User: A phenylalanine on a helix of my target, a bacterial SCP2 domain-containing protein, is ringed by side chains from a 78-residue helical minibinder.

The target is: MAETTVTGFFESLQEKLAKDPAKLAGLSCVYQFRVGDASYNVTFVDGKAVVAKGEASAPSCTVTMAENDFLALLSGKLNGQMAFMTGKLKVAGDFGLALKLESLLKA

The starting binder is: SLYLRKKLNRAAELFQELSEEEEEEYRKDYEKMKEEAKPKSEKDFDKLFLKAFFLILRKKGKMPAEEVEELIKMVDAQ

Modelled complex:
């Protein structure tokens, strides 16, 4: 479920992901999120997800978006492919991981 | 495959270097391809997105034509 704030979304994300561990199986990566002025990282390892505030030292994929675009992405008002195509979503690192992002976040 | 993943990463880097006008051209090309192909599944949309992605890079001289043709074949085989 999408949250009304970026902080609220990330603060509840770890618990939400833990409710469907099968969805996390086989994932071994670190997503770095830079949303507006906020930074969060999500580490997937051994069927678990750990969400932390701040910058990871060696992220697999870094996603950068403005806050309102990120919230639009979460609510389904902005398509992830379209966000990338129009420059609203910037990606550094593993682009294949970026493609998986929308489905992972909408658990 | 690892090869396709590595080429996707490079293509994404090159795409993000395109001008706003070039990005808009890609978007229009992609939308036209969607209208013609009429994809119905998420997998079909992903394949079409990736093929359009490689084609614009070829059109703009950012990726060699032979490489693009190989990558499109690999996407279709997924």
């Amino acid at each position: 479920m999408a949250e009304t704030t970026v902080t609220g979304f990330f603060e509840s994300l770890q618990e939400k992901l833990a409710k469907d561990p099968a969805k996390l199986a086989g994932l071994s990566c670190v997503y770095q999120f830079r949303v507006g002025d906020a930074s969060y990282n999500v580490t997937f390892v051994d069927g678990k997800a750990v969400v932390a505030k701040g910058e990871a030292s060696a992220p697999s994929c870094t996603v950068t978006m403005a806050e309102n675009d990120f919230l639009a992405l979460l609510s389904g008002k902005l398509n992830g492919q379209m966000a990338f195509m129009t420059g609203k979503l910037k990606v550094a690192g593993d682009f294949g991981l970026a493609l998986k992002l929308e489905s992972l976040l909408k658990a | 495959s690892l090869y396709l993943r590595k080429k996707l990463n490079r293509a994404a880097e090159l795409f993000q270097e395109l001008s706003e006008e070039e990005e808009e051209e890609y978007r229009k090309d992609y939308e036209k391809m969607k209208e013609e192909a009429k994809p119905k599944s998420e997998k079909d949309f992903d394949k079409l997105f990736l093929k359009a992605f490689f084609l614009i890079l070829r059109k703009k001289g950012k990726m060699p034509a032979e490489e693009v043709e190989e990558l499109i074949k690999m996407v279709d085989a997924q």

How do they meet?

Model: That residue is target F95, which forms a nonpolar patch with F84, M85 and L99, bordered by the polar Q81 and D94. Three binder helices cover the site. Every structure and binding effect described here is computed, not measured. Each candidate is compared with the template, meaning the best design so far.

User: Binder A12, in helix 1, rests against target F95. What happens to affinity with A12W?

Model: Predicted affinity falls. The candidate cannot be placed reliably on the target, so its contacts are unknown. Tryptophan may be too bulky for the space alanine occupies.

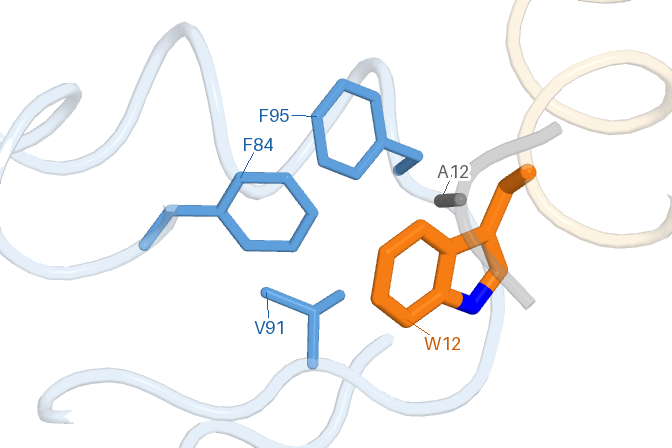
A12W is shown near target F84, V91 and F95, with the old side chain gray, the new one orange and target residues blue. Only one of the repeated predictions is pictured each time, with dashes for its possible hydrogen bonds; the text goes by what most predictions agree on, which may be fewer bonds.

User: Binder Y30 in helix 2 and D46 in helix 3 both hydrogen-bond to target Q81, and Y30 also touches M85. Is Y30S+D46R a gain or a loss?

Model: A predicted loss, with no dependable bound structure. Changing both partners of Q81 may unsettle that edge, though neither swap can be blamed alone.

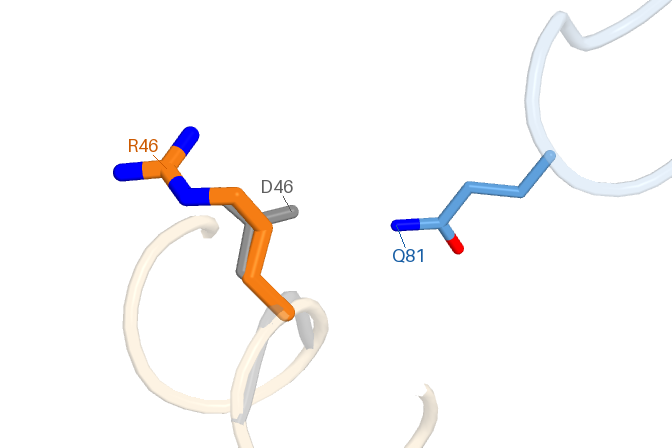
D46R is shown near target Q81, with the candidate laid onto the template's pose.

User: Binder N9, in helix 1, touches target D94 and hydrogen-bonds to the F95 backbone. What would you expect from N9S?

Model: Expect roughly unchanged binding, so the template stays. Serine bonds to the backbone of target G93 and F95, while binder R27 gains contacts with M85 and T86. Another small polar residue apparently serves as well.

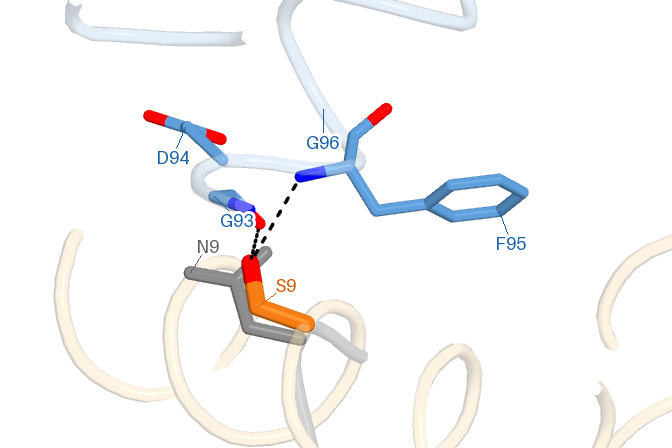
N9S is shown beside target G93, D94, F95 and G96.

User: Binder Q16, in helix 1, lies against target F84 and hydrogen-bonds to the V91 backbone, while binder F45, in helix 3, grazes Q81. Predict the effect of Q16D+F45L on complex formation.

Model: It is predicted to be disfavoured, and no trustworthy arrangement emerges. Aspartate is shorter than glutamine and lacks its amide donor, which could cost the backbone bond, but F45L may contribute too.

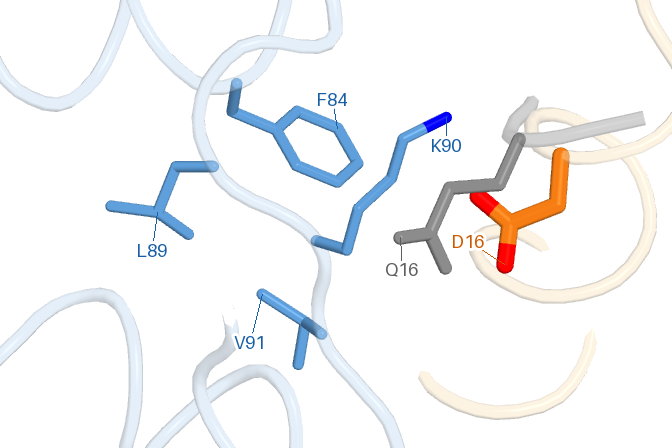
Q16D is shown near target F84, L89, K90 and V91, with the candidate laid onto the template's pose.

User: Should Q16F, replacing that same partner of target F84 and V91, go into affinity maturation?

Model: No, it is predicted to undermine binding, and the binder's placement is uncertain. A phenyl ring cannot hydrogen-bond to the backbone as glutamine does, and extra nonpolar surface seems no substitute.

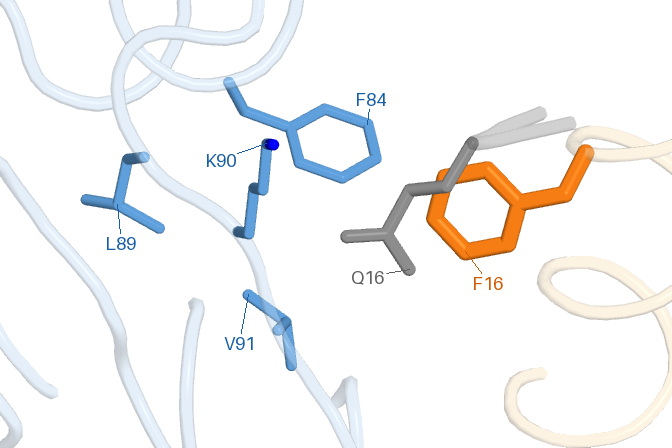
Q16F is shown with target F84, L89, K90 and V91.

User: Binder E23, in helix 2, only brushes target M85, T86 and G87. Could E23R give a tighter hold?

Model: Yes, the modelled hold is tighter, and this becomes the template. Arginine brushes the same residues, so the contacts do not explain the gain. Perhaps a positive charge suits the backbone carbonyls exposed where the target helix ends.

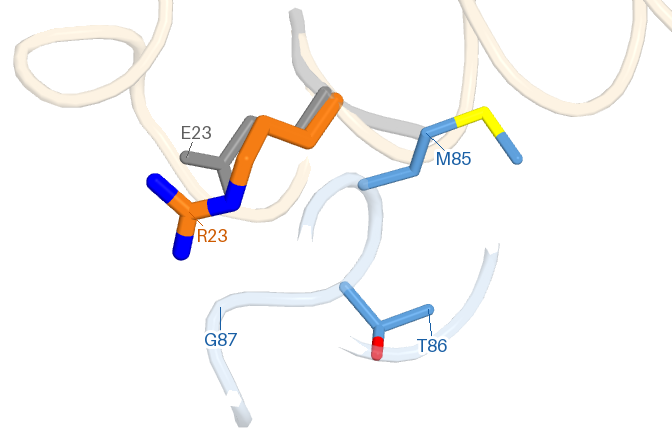
E23R is shown beside target M85, T86 and G87.

User: In this template, binder L8 in helix 1 skims target F95, and binder Y26 in helix 2 leans on M85. What happens to affinity with L8I+Y26F?

Model: Predicted affinity rises sharply, and both swaps enter the template. I8 settles against F95, and F26 keeps the M85 contact. Binder Y30 engages Q81 but leaves M85, and binder F49 reaches F84. Binder D46 loses its Q81 bond, and Q16 its packing against V91. A closer nonpolar fit is plausible, but the credit cannot be divided between the swaps.

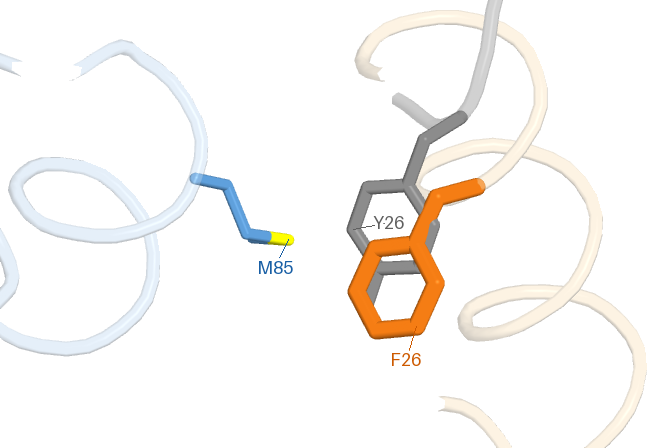
Y26F is shown against target M85.

User: Binder N9 still touches target D94 and bonds to the F95 backbone. Is N9Y a gain or a loss?

Model: A large predicted loss. Tyrosine lies against target G93 without the backbone bond, while binder F49 loses F84 and binder L50 loses F95. Since serine is tolerated, this position probably needs a compact hydrogen-bonding group.

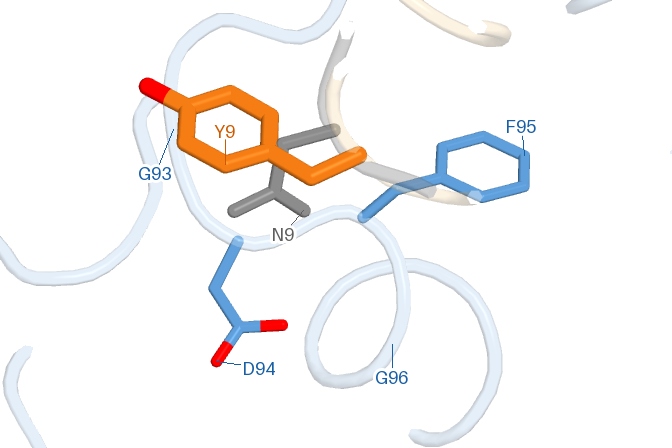
N9Y is shown with target G93, D94, F95 and G96.

User: Binder R5, in helix 1, lies against target D94. What would you expect from R5Y?

Model: Expect weaker binding. Tyrosine still touches D94, but binder N9 no longer does, and binder Y30 lets go of Q81. Removing a positive charge beside the aspartate may be the cost.

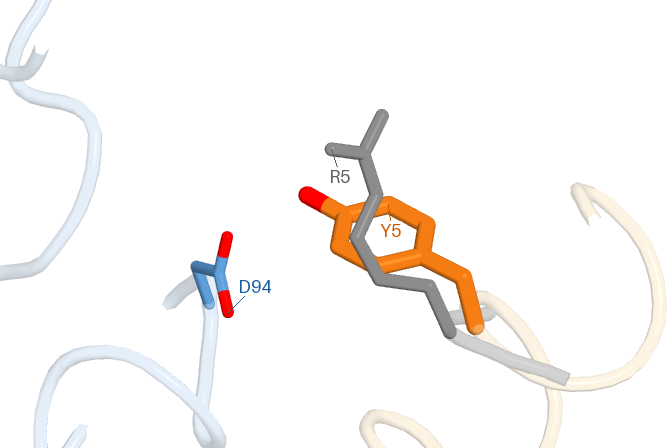
R5Y is shown next to target D94.

User: Binder I8 sits against target F95. Predict the effect of I8M on complex formation.

Model: It is predicted to be disfavoured. Methionine only grazes target F95, G96 and L99, and binder Y30 loses Q81. The stiffer, beta-branched isoleucine probably presents a firmer surface to the ring.

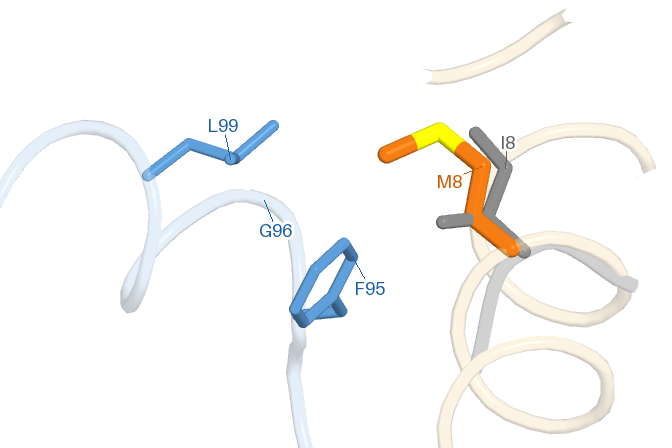
I8M is shown near target F95, G96 and L99.

User: Binder F15, in helix 1, covers target F84 and M85. Should F15Y go into affinity maturation?

Model: It is optional: predicted binding is about the same, and the template keeps F15. Tyrosine retains both contacts and hydrogen-bonds to the M85 backbone, but binder R23 loses the bond it makes there in the template. Binder R27 moves from target M82 to T86, and Y30 stops packing against Q81. The trades may simply cancel.

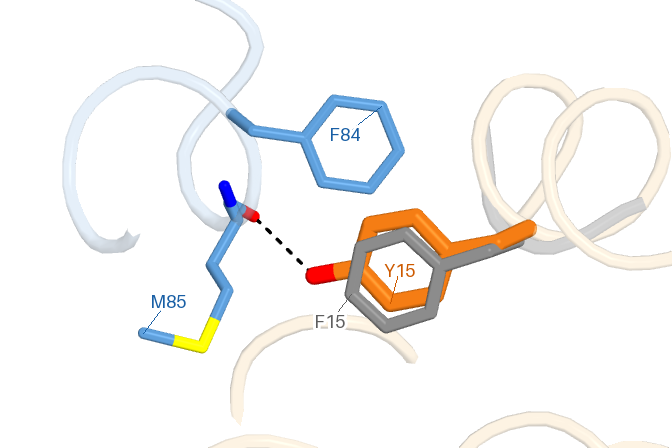
F15Y is shown against target F84 and M85.

User: Binder R23 now bonds to the backbone of target F84 and M85, and binder F53, in helix 3, contacts F84 and F95. Could R23F+F53Y give a tighter hold?

Model: No, the predicted hold is much looser, with no reliable model of the complex. Phenylalanine cannot make arginine's hydrogen bonds, and tyrosine may push a hydroxyl into a crowded nonpolar spot. Either or both could be responsible.

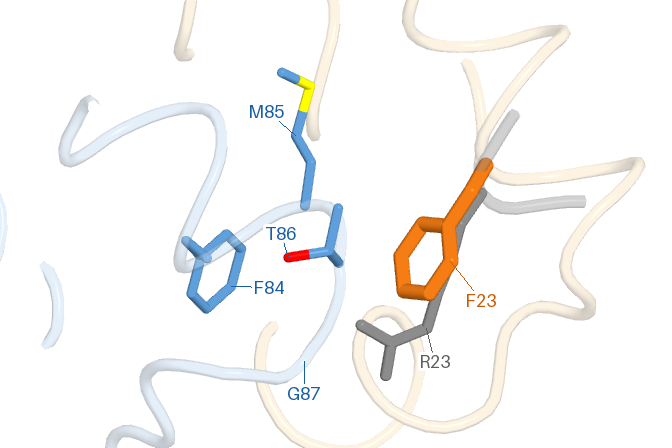
R23F is shown near target F84, M85, T86 and G87.

User: Back at binder R5, beside target D94, what happens to affinity with R5K?

Model: Computed affinity holds steady, and the template keeps arginine. Lysine forms a salt bridge with D94. Together with the tyrosine result, this suggests that positive charge matters more here than exact shape.

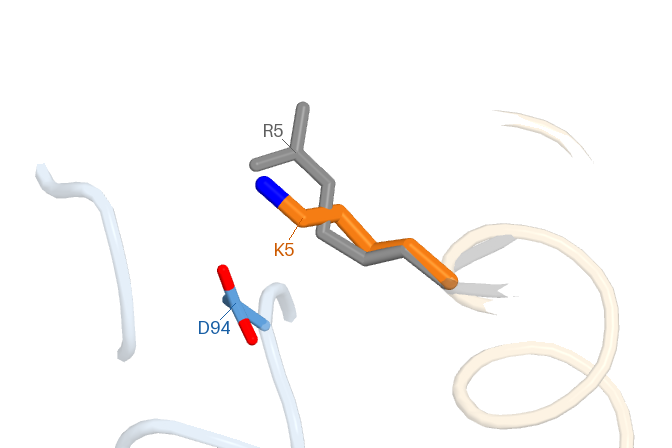
R5K is shown next to target D94.

User: Binder A12 touches target F95, and binder F26 touches M85. Is A12I+F26R a gain or a loss?

Model: A large loss in predicted binding. I12 contacts F84 and F95, and R26 bonds to the M85 backbone. Helix 2 gains contacts with target M82 and T86, but binder I8 loses F95, N9 loses D94, and R23 loses its M85 bond. Isoleucine may crowd its neighbours and the new arginine may compete with R23, though the effects cannot be separated.

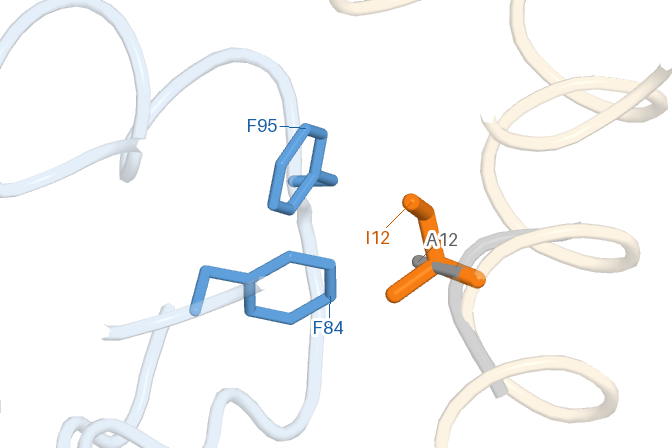
A12I is shown with target F84 and F95.

User: Binder F53 meets both target F84 and F95. Predict the effect of F53I on complex formation.

Model: It is predicted to be strongly favoured, and the swap joins the template. Isoleucine keeps only the F95 contact. Binder Y30 regains M85 and the backbone of binder F45 bonds to Q81, while R27 leaves M82 and F49 leaves F95. A smaller nonpolar side chain may let the helices seat better around the target's rings.

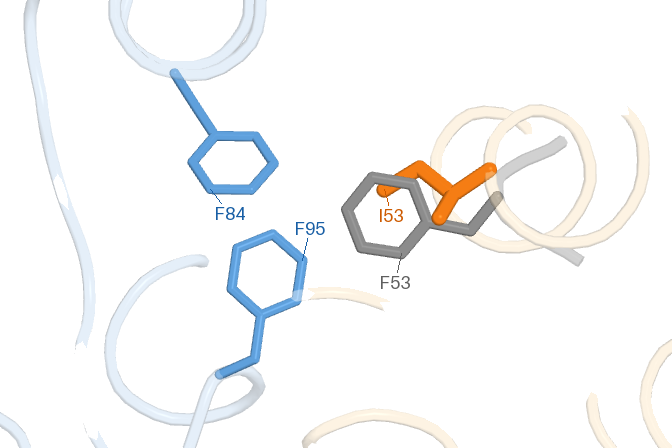
F53I is shown with target F84 and F95.

User: Binder Q16 still touches target F84 and bonds to the V91 backbone. Should Q16V go into affinity maturation?

Model: No, it weakens modelled binding. Valine keeps F84 but loses the V91 bond. Binder F49 gains target F95 and L99, yet R23 loses its F84 bond, and R27 and Y30 leave M85. As with the other replacements here, glutamine's reach and amide seem to be what is missing.

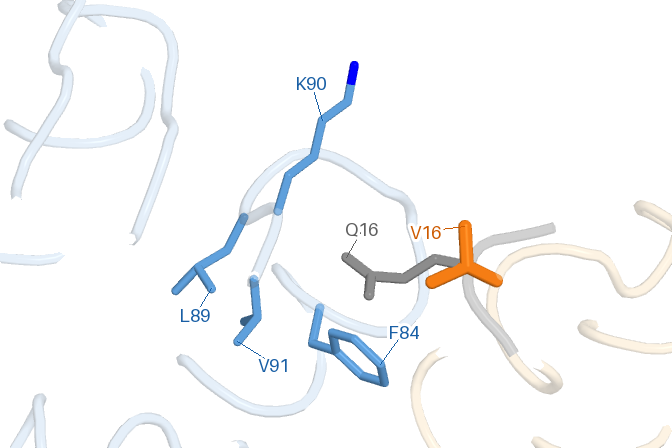
Q16V is shown near target F84, L89, K90 and V91.

User: Binder F49, in helix 3, lies across target Q81, F84 and M85. Could F49N give a tighter hold?

Model: No, a far looser hold is predicted, and the bound arrangement is uncertain. A small polar amide probably cannot replace the broad nonpolar face of the ring.

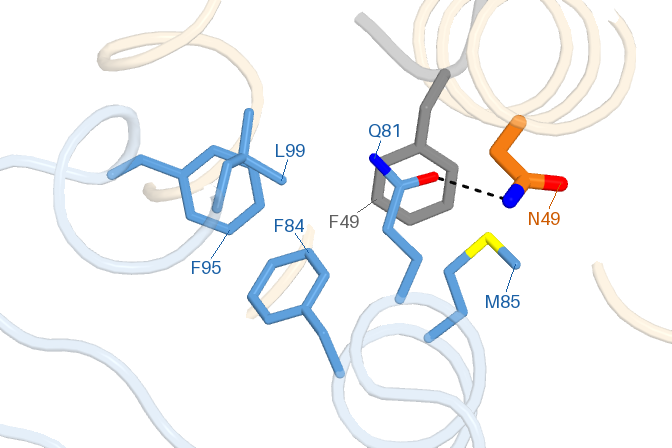
F49N is shown among target Q81, F84, M85, F95 and L99.

User: Which design comes out best overall?

Model: The one carrying L8I+E23R+Y26F+F53I, which has a confidently modelled interface and is predicted to bind far better than the start.

Its sequence is: SLYLRKKINRAAELFQELSEEEREEFRKDYEKMKEEAKPKSEKDFDKLFLKAIFLILRKKGKMPAEEVEELIKMVDAQ

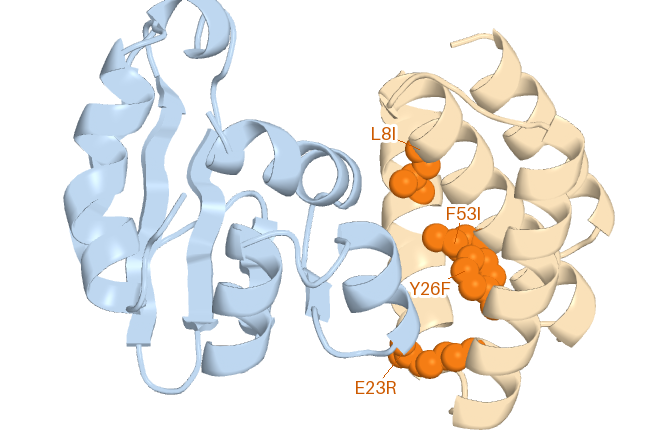
The whole final complex is shown with the target pale blue, the binder pale orange and side chains that differ from the start as orange spheres.

User: What does this target want from a binder?

Model: The predictions favour a nonpolar centre with carefully sized side chains. Around target F95, that means isoleucine at binder positions 8 and 53 and a small alanine at 12, with L50 alongside. Over target F84 and M85, the best design places aromatic rings at binder positions 15 and 49, with F26 and Y30 adding cover on M85. Position 15 accepts phenylalanine or tyrosine.

At the rim, they favour polar groups of suitable length: binder asparagine or serine at 9 for the target's F95 backbone, glutamine at 16 for the V91 backbone, arginine at 23 for the F84 and M85 backbone, and arginine or lysine at 5 beside D94. Binder Y30 also hydrogen-bonds to target Q81.

They disfavour bulky rings at binder positions 9 and 12, tyrosine at 5, methionine at 8, nonpolar replacements at 16 and a small polar residue at 49. Changes such as D46R, F26R and F53Y also warrant caution, although their predicted losses come only in combination with other swaps.